Biochemist: A leucine flanked by a tyrosine and a glutamate marks a strand at this site. The target is a Virgibacillus protein of the glyoxalase/bleomycin resistance protein/dioxygenase superfamily.

Its sequence is: MAFYYEKLDHVQLTAPKDEEQTAKAIYVHVLGFKEMNKPENLQKNGGIWLQSGDVHIHICVEEPFVPARKAHPAIYVKHLDELKQYLQDHDVAYLEDERWPNYKRFYVSDPFGNRLEFLEKS

The starting minibinder is: DEERWREFAELITEVMRESAEEFAKEYGVPPPELKARLSLKNGKYRVAVTVKNTDDDDDLVEKELRLVTALAERINRLLQ

This is the structural model for those sequences.
Amino acid sequence: MAFYYEKLDHVQLTAPKDEEQTAKAIYVHVLGFKEMNKPENLQKNGGIWLQSGDVHIHICVEEPFVPARKAHPAIYVKHLDELKQYLQDHDVAYLEDERWPNYKRFYVSDPFGNRLEFLEKS
Amino acid sequence: DEERWREFAELITEVMRESAEEFAKEYGVPPPELKARLSLKNGKYRVAVTVKNTDDDDDLVEKELRLVTALAERINRLLQ
């Protein structure tokens, strides 16, 4: 083939209008993502772009806002047990899922109801 | 101080048990495995709530995540 898929560049999630500070509280100040500058022509649309290493999350404004029930990103994490302890220390609720053999994984809900999956191969 | 910790631990245990039973009744499933961790930080009692899912039903995962998230918020309001 004359082309190939290289990587997942980013995941887009949604949030209600005017909730950028709410997003920063969990994604930046707890989860440790960095806020990235949006291109100038896109700044009027609101939302926030987030990055940690090669993990890119774009949160865009959606009105009316309804979180997806099951659709979600899954983020591979080195030292997942450390992240789990860290979330406990920050009083973040999570769901541990043991359904996938040879993987540790758990889910967190952001303030908007977006599901995030964190996993590591056992 | 020790008495207050014990009172909150008992409250948390009962609220967790009731919530697990209500969830089980509503969705026709065994009560979810809820765990709570009580802490005292800067003079305030806080709770972290987790759930462990062992059921293969993927629709249940969404409901359990919503449960544990809402339950943590509810209990932390009660500890005010």

Structural biologist: These structures are modelled, so every effect on binding is a prediction rather than a measurement.

Biochemist: Binder Thr50, on strand 2, rests against target Tyr94. What does threonine 50 to valine do?

Structural biologist: It ties with the starting design, which stays. Valine also reaches target Glu96, while binder Lys52 loses its packing against Glu98.

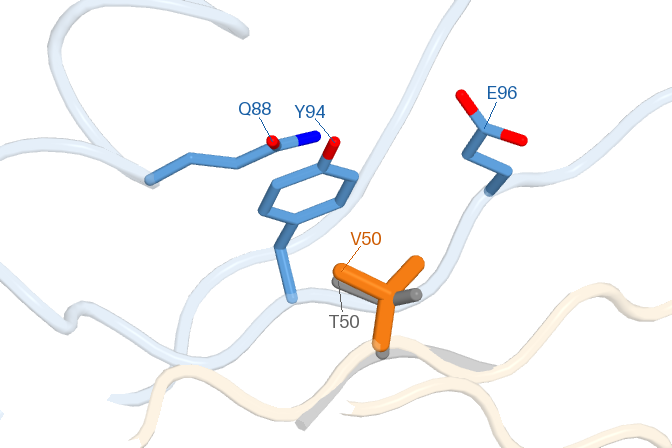
Threonine 50 to valine, old side chain gray and new orange, with target Gln88, Tyr94 and Glu96 in blue. Here and below, any dashes link polar atoms that lie close in one sampled model; the text counts only contacts that most of the models share.

Biochemist: What about lysine 41 to glutamate, alanine 48 to lysine, aspartate 58 to glycine and glutamate 62 to aspartate?

Structural biologist: On the target, the originals respectively hydrogen-bond to Asp89's backbone, graze Gln88 and Asp91, salt-bridge Arg99 and contact Arg69. The variant underperforms badly in silico, with no reliable placement. Losing the salt bridge may contribute, but no swap is isolated.

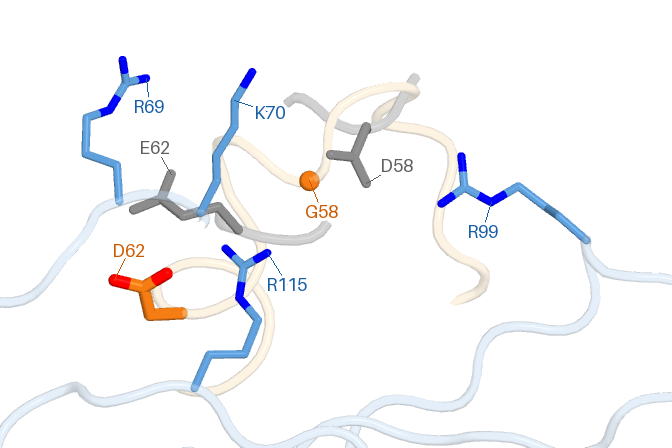
Aspartate 58 to glycine and glutamate 62 to aspartate, with target Arg69, Lys70 and Arg99.

Biochemist: And valine 47 to lysine, where strand 2 brushes target Asp91?

Structural biologist: It underperforms. Lysine meets Asp91, but binder Asn53 loses a backbone bond to target Glu98 and binder Val61 leaves target Leu95, suggesting a shifted fit.

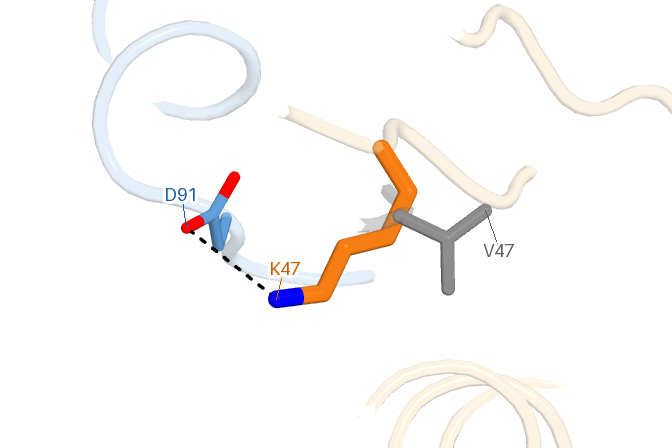
Valine 47 to lysine, with target Asp91.

Biochemist: Take methionine 16 to glutamine, glutamate 18 to arginine, asparagine 53 to histidine and glutamate 64 to threonine.

Structural biologist: The first two lack steady target contacts. Loop residue Asn53 touches target Leu95 and backbone-bonds to Glu96 and Glu98; binder Glu64 grazes Leu95. Together the swaps underperform. His53 gains target Arg99 but loses the Glu98 bond, and Thr64 meets Leu95 as Val61 leaves it. The cause is unresolved.

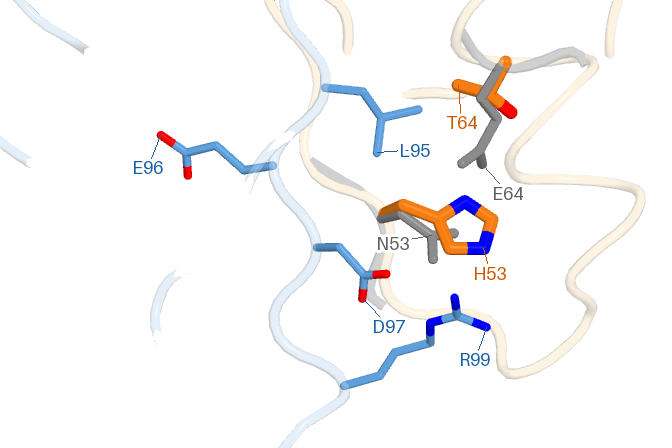
Asparagine 53 to histidine and glutamate 64 to threonine, with target Leu95 and Arg99.

Biochemist: Leu65, on binder helix 2, nestles among target Leu95, Tyr107, Val108, Ser109 and Arg115. How does leucine 65 to glutamate fare?

Structural biologist: It underperforms severely in silico, leaving no trustworthy complex. Burying a charge in that largely nonpolar pocket probably costs too much.

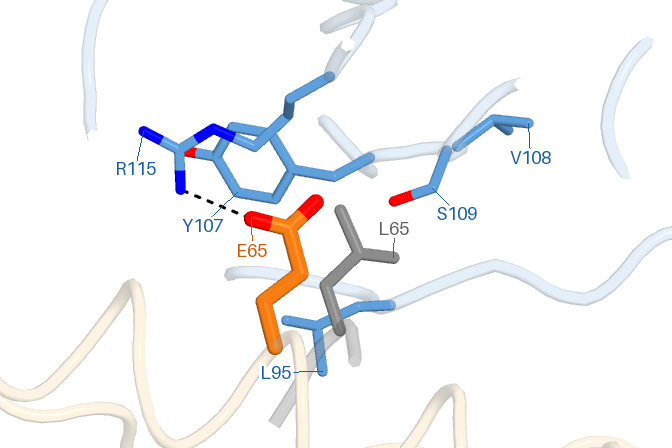
Leucine 65 to glutamate, with target Leu95, Tyr107 and Arg115.

Biochemist: And glutamate 64 to aspartate, at the fringe of target Leu95?

Structural biologist: This variant underperforms. Aspartate sits against Leu95, but binder Asn53 loses its bond to target Glu98. Aspartate's poorer fit in helices may matter.

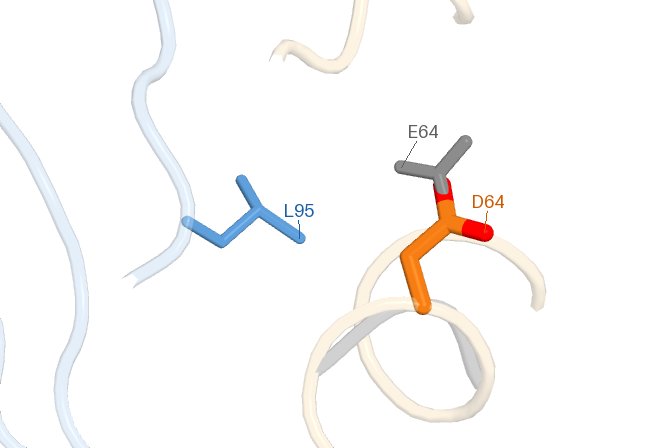
Glutamate 64 to aspartate, with target Leu95.

Biochemist: What of alanine 72 to serine, where helix 2 skims target Ala93?

Structural biologist: It outperforms the start in silico, becoming the best design so far. Serine still only skims Ala93. Binder Ser39 gains a hydrogen bond to target Asp91, while binder Arg46 loses its salt bridge there and Val68 leaves Ala93. These contacts don't explain the gain.

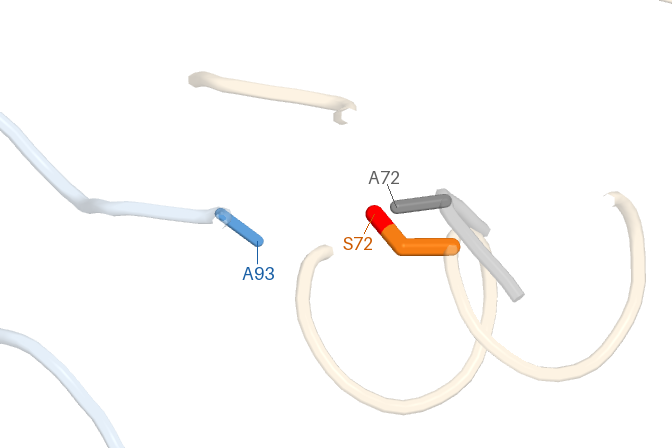
Alanine 72 to serine, with target Ala93.

Biochemist: Binder Asn53 now touches target Leu95 and hydrogen-bonds to Glu96 and Asp97. What follows from asparagine 53 to phenylalanine?

Structural biologist: The swap outperforms and is kept. The backbone bond to Glu96 survives, and the ring lies against target Leu95 and Arg99, probably burying more surface. Binder Arg46, Val61 and Val68 also gain packing.

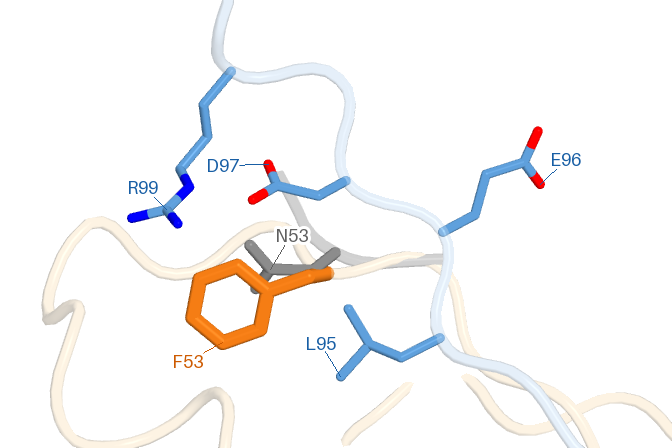
Asparagine 53 to phenylalanine, with target Leu95, Glu96 and Arg99.

Biochemist: Consider lysine 41 to asparagine, alanine 48 to asparagine, valine 61 to aspartate and threonine 69 to glutamine.

Structural biologist: On the target, the lysine bonds to Asp89 and Asp91, the alanine touches Asp91, the valine covers Leu95, Tyr107 and Arg115, and the threonine meets Ser109. The set underperforms by a wide margin, with no dependable pose. Charge at position 61 is a plausible but unisolated cause.

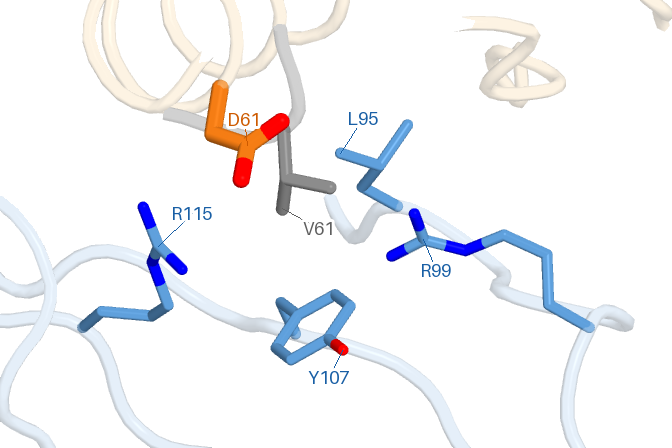
Valine 61 to aspartate, with target Leu95, Tyr107 and Arg115.

Biochemist: How about valine 47 to serine, with valines 49, 51 and 68 to isoleucine?

Structural biologist: In order, these graze target Asp91, skim Ala93 and Tyr94, backbone-pair with Tyr94 and Glu96 while touching Leu95, and contact Ala93. In silico, the combination underperforms. Ile68 additionally reaches target Tyr94 and Leu95, but Ser47 loses contact and Val61 leaves Leu95, perhaps through crowding.

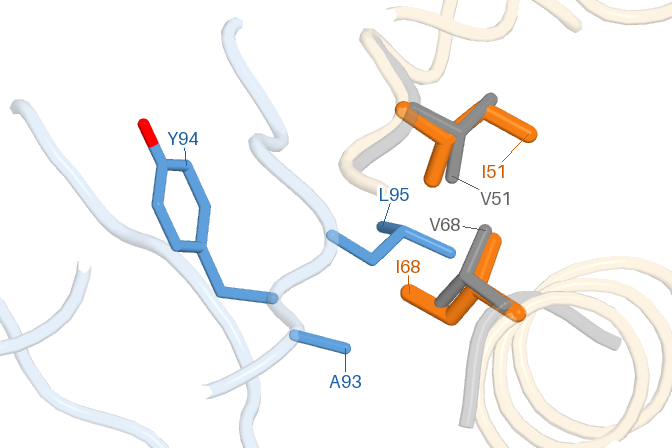
Valines 51 and 68 to isoleucine, with target Ala93, Tyr94 and Leu95.

Biochemist: And valine 47 to alanine, at that light contact with target Asp91?

Structural biologist: It outperforms and carries forward. Its own contact stays faint, while binder Ala48 moves from target Asp91 to Gln88, and binder Arg37 and Ser39 lose contacts. A small nonpolar residue may let the strand settle differently.

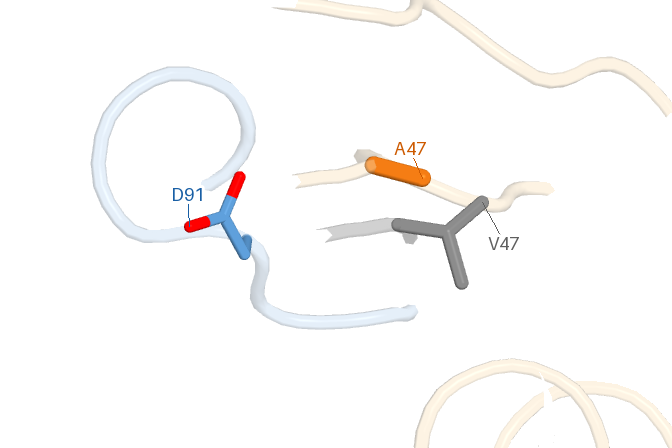
Valine 47 to alanine, with target Asp91.

Biochemist: What about arginine 4 to leucine, on helix 1, without a steady target partner?

Structural biologist: It matches the best design so far and is dropped. Leucine finds no partner either.

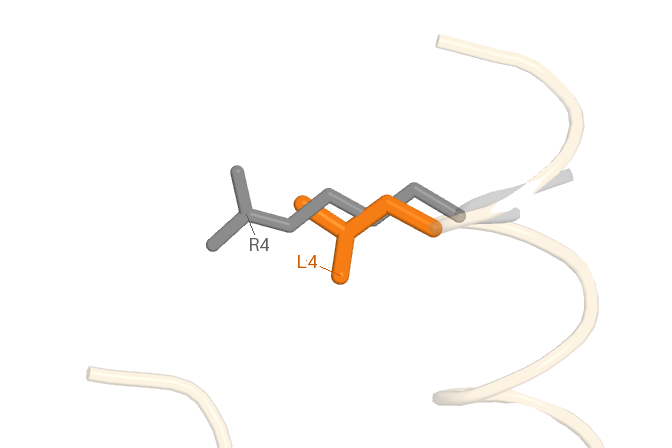
Arginine 4 to leucine, with no target residue nearby.

Biochemist: And alanine 48 to phenylalanine, where the binder meets target Gln88?

Structural biologist: The result is level, so alanine stays. The ring adds target Asp91, Val92 and Tyr94, but binder Arg46 and Val61 lose packing, possibly cancelling the benefit.

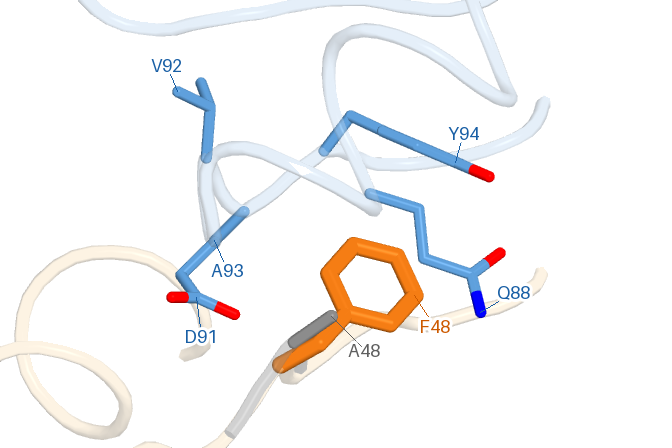
Alanine 48 to phenylalanine, with target Gln88, Asp91, Val92 and Tyr94.

Biochemist: Take glutamate 7 to glutamine, phenylalanine 8 to asparagine, aspartate 55 to serine and glutamate 62 to aspartate.

Structural biologist: The first two have no lasting target contact, Asp55 grazes target Arg99, and Glu62 touches and salt-bridges target Arg69. The variant outperforms in silico, and all four are kept. Asp62 still touches Arg69 without the bridge, and binder Val61 leaves target Leu95, so the contacts offer no explanation.

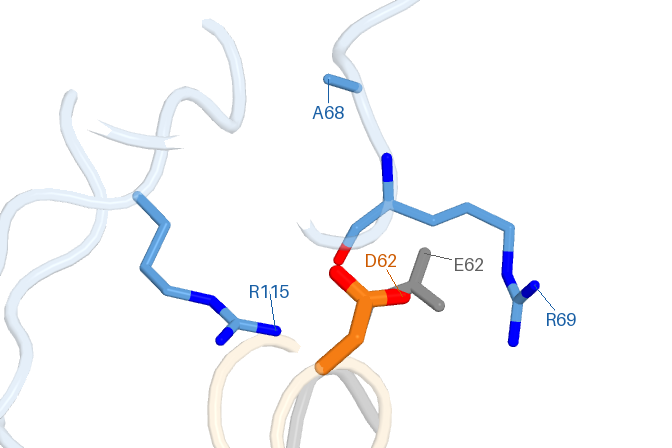
Glutamate 62 to aspartate, with target Ala68, Arg69 and Arg115.

Biochemist: Does leucine 78 to arginine matter, on helix 2 outside the interface?

Structural biologist: Performance is essentially unchanged, and leucine stays. Arginine makes no steady target contact either.

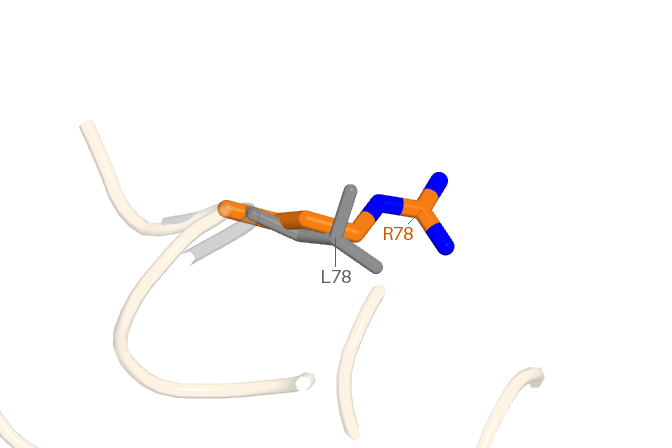
Leucine 78 to arginine, with no target residue nearby.

Biochemist: And glutamine 80 to valine, at the binder's tail, also off the interface?

Structural biologist: It draws even and is left out. Valine doesn't engage the target.

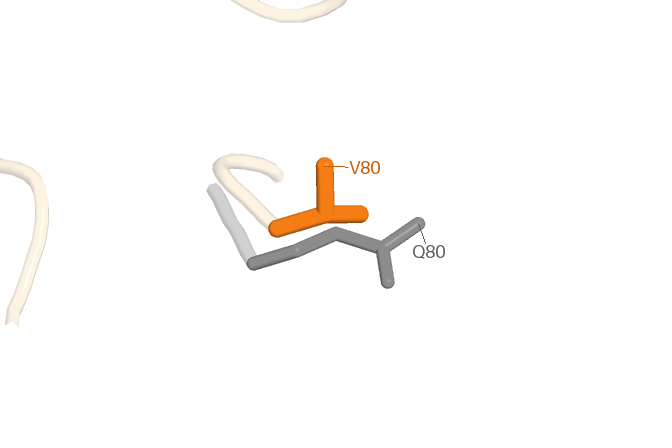
Glutamine 80 to valine, with no target residue nearby.

Biochemist: What about tryptophan 5 to glutamate, valine 49 to leucine, threonine 50 to serine and lysine 52 to asparagine?

Structural biologist: On the target, the tryptophan holds nothing steadily, the valine grazes Val92 through Tyr94, the threonine touches Tyr94, and the lysine salt-bridges Glu98. This set outperforms and is adopted. Leu49 backbone-bonds to target Tyr94, Ser50 keeps its contact, and Val61 regains target Leu95, though the salt bridge goes. Longer strand pairing may help.

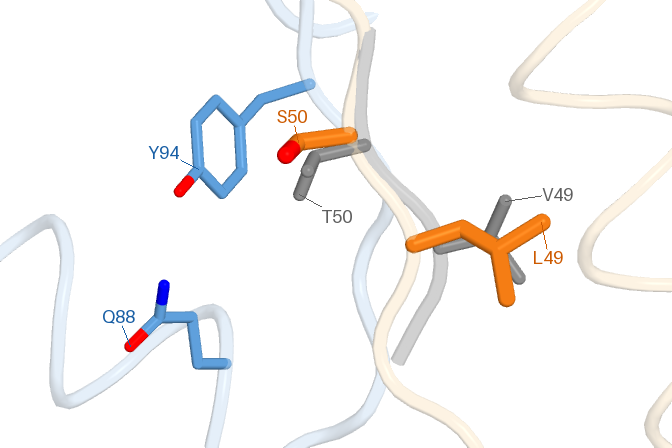
Valine 49 to leucine and threonine 50 to serine, with target Gln88 and Tyr94.

Biochemist: And serine 50 to threonine, reversing that swap against target Tyr94?

Structural biologist: The reversal underperforms in silico, so serine contributes in this setting. Both touch Tyr94, leaving the reason unclear.

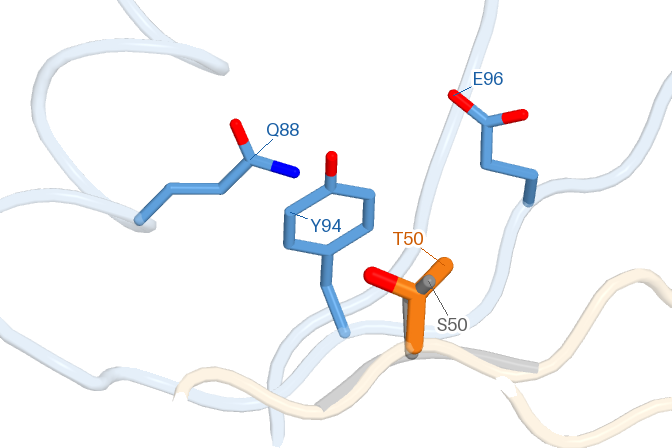
Serine 50 to threonine, with target Gln88, Tyr94 and Glu96.

Biochemist: Which design is best overall?

Structural biologist: The one before that reversal, which far outperforms the start in silico: DEERERQNAELITEVMRESAEEFAKEYGVPPPELKARLSLKNGKYRAALSVNFTSDDDDLVDKELRLVTALSERINRLLQ

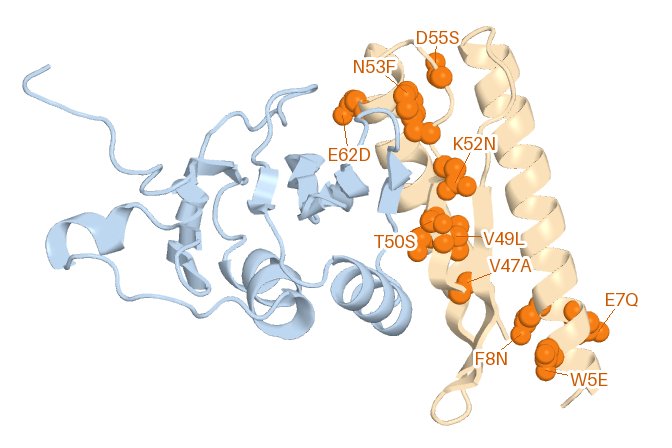
The final complex, target pale blue and binder pale orange, with side chains changed from the start as orange spheres.

Biochemist: What does this target want from a binder?

Structural biologist: The predictions favor a strand whose Leu49, Val51 and following Phe53 pair with the backbone of target Tyr94 and Glu96. Nonpolar binder residues 51, 53, 61 and 65 surround target Leu95, with the ring at 53 reaching target Arg99 and Leu65 filling the pocket by target Tyr107. At the rim, binder Asp58 and Asp59 meet target Lys70, and Asp58 also meets Arg99.

They also favor small binder residues nearby: Ala47, Ser50 and Ser72. They disfavor negative charge at 65 and possibly 61, lysine at 47 and aspartate at 64, while extra bulk at 48 brings no predicted gain.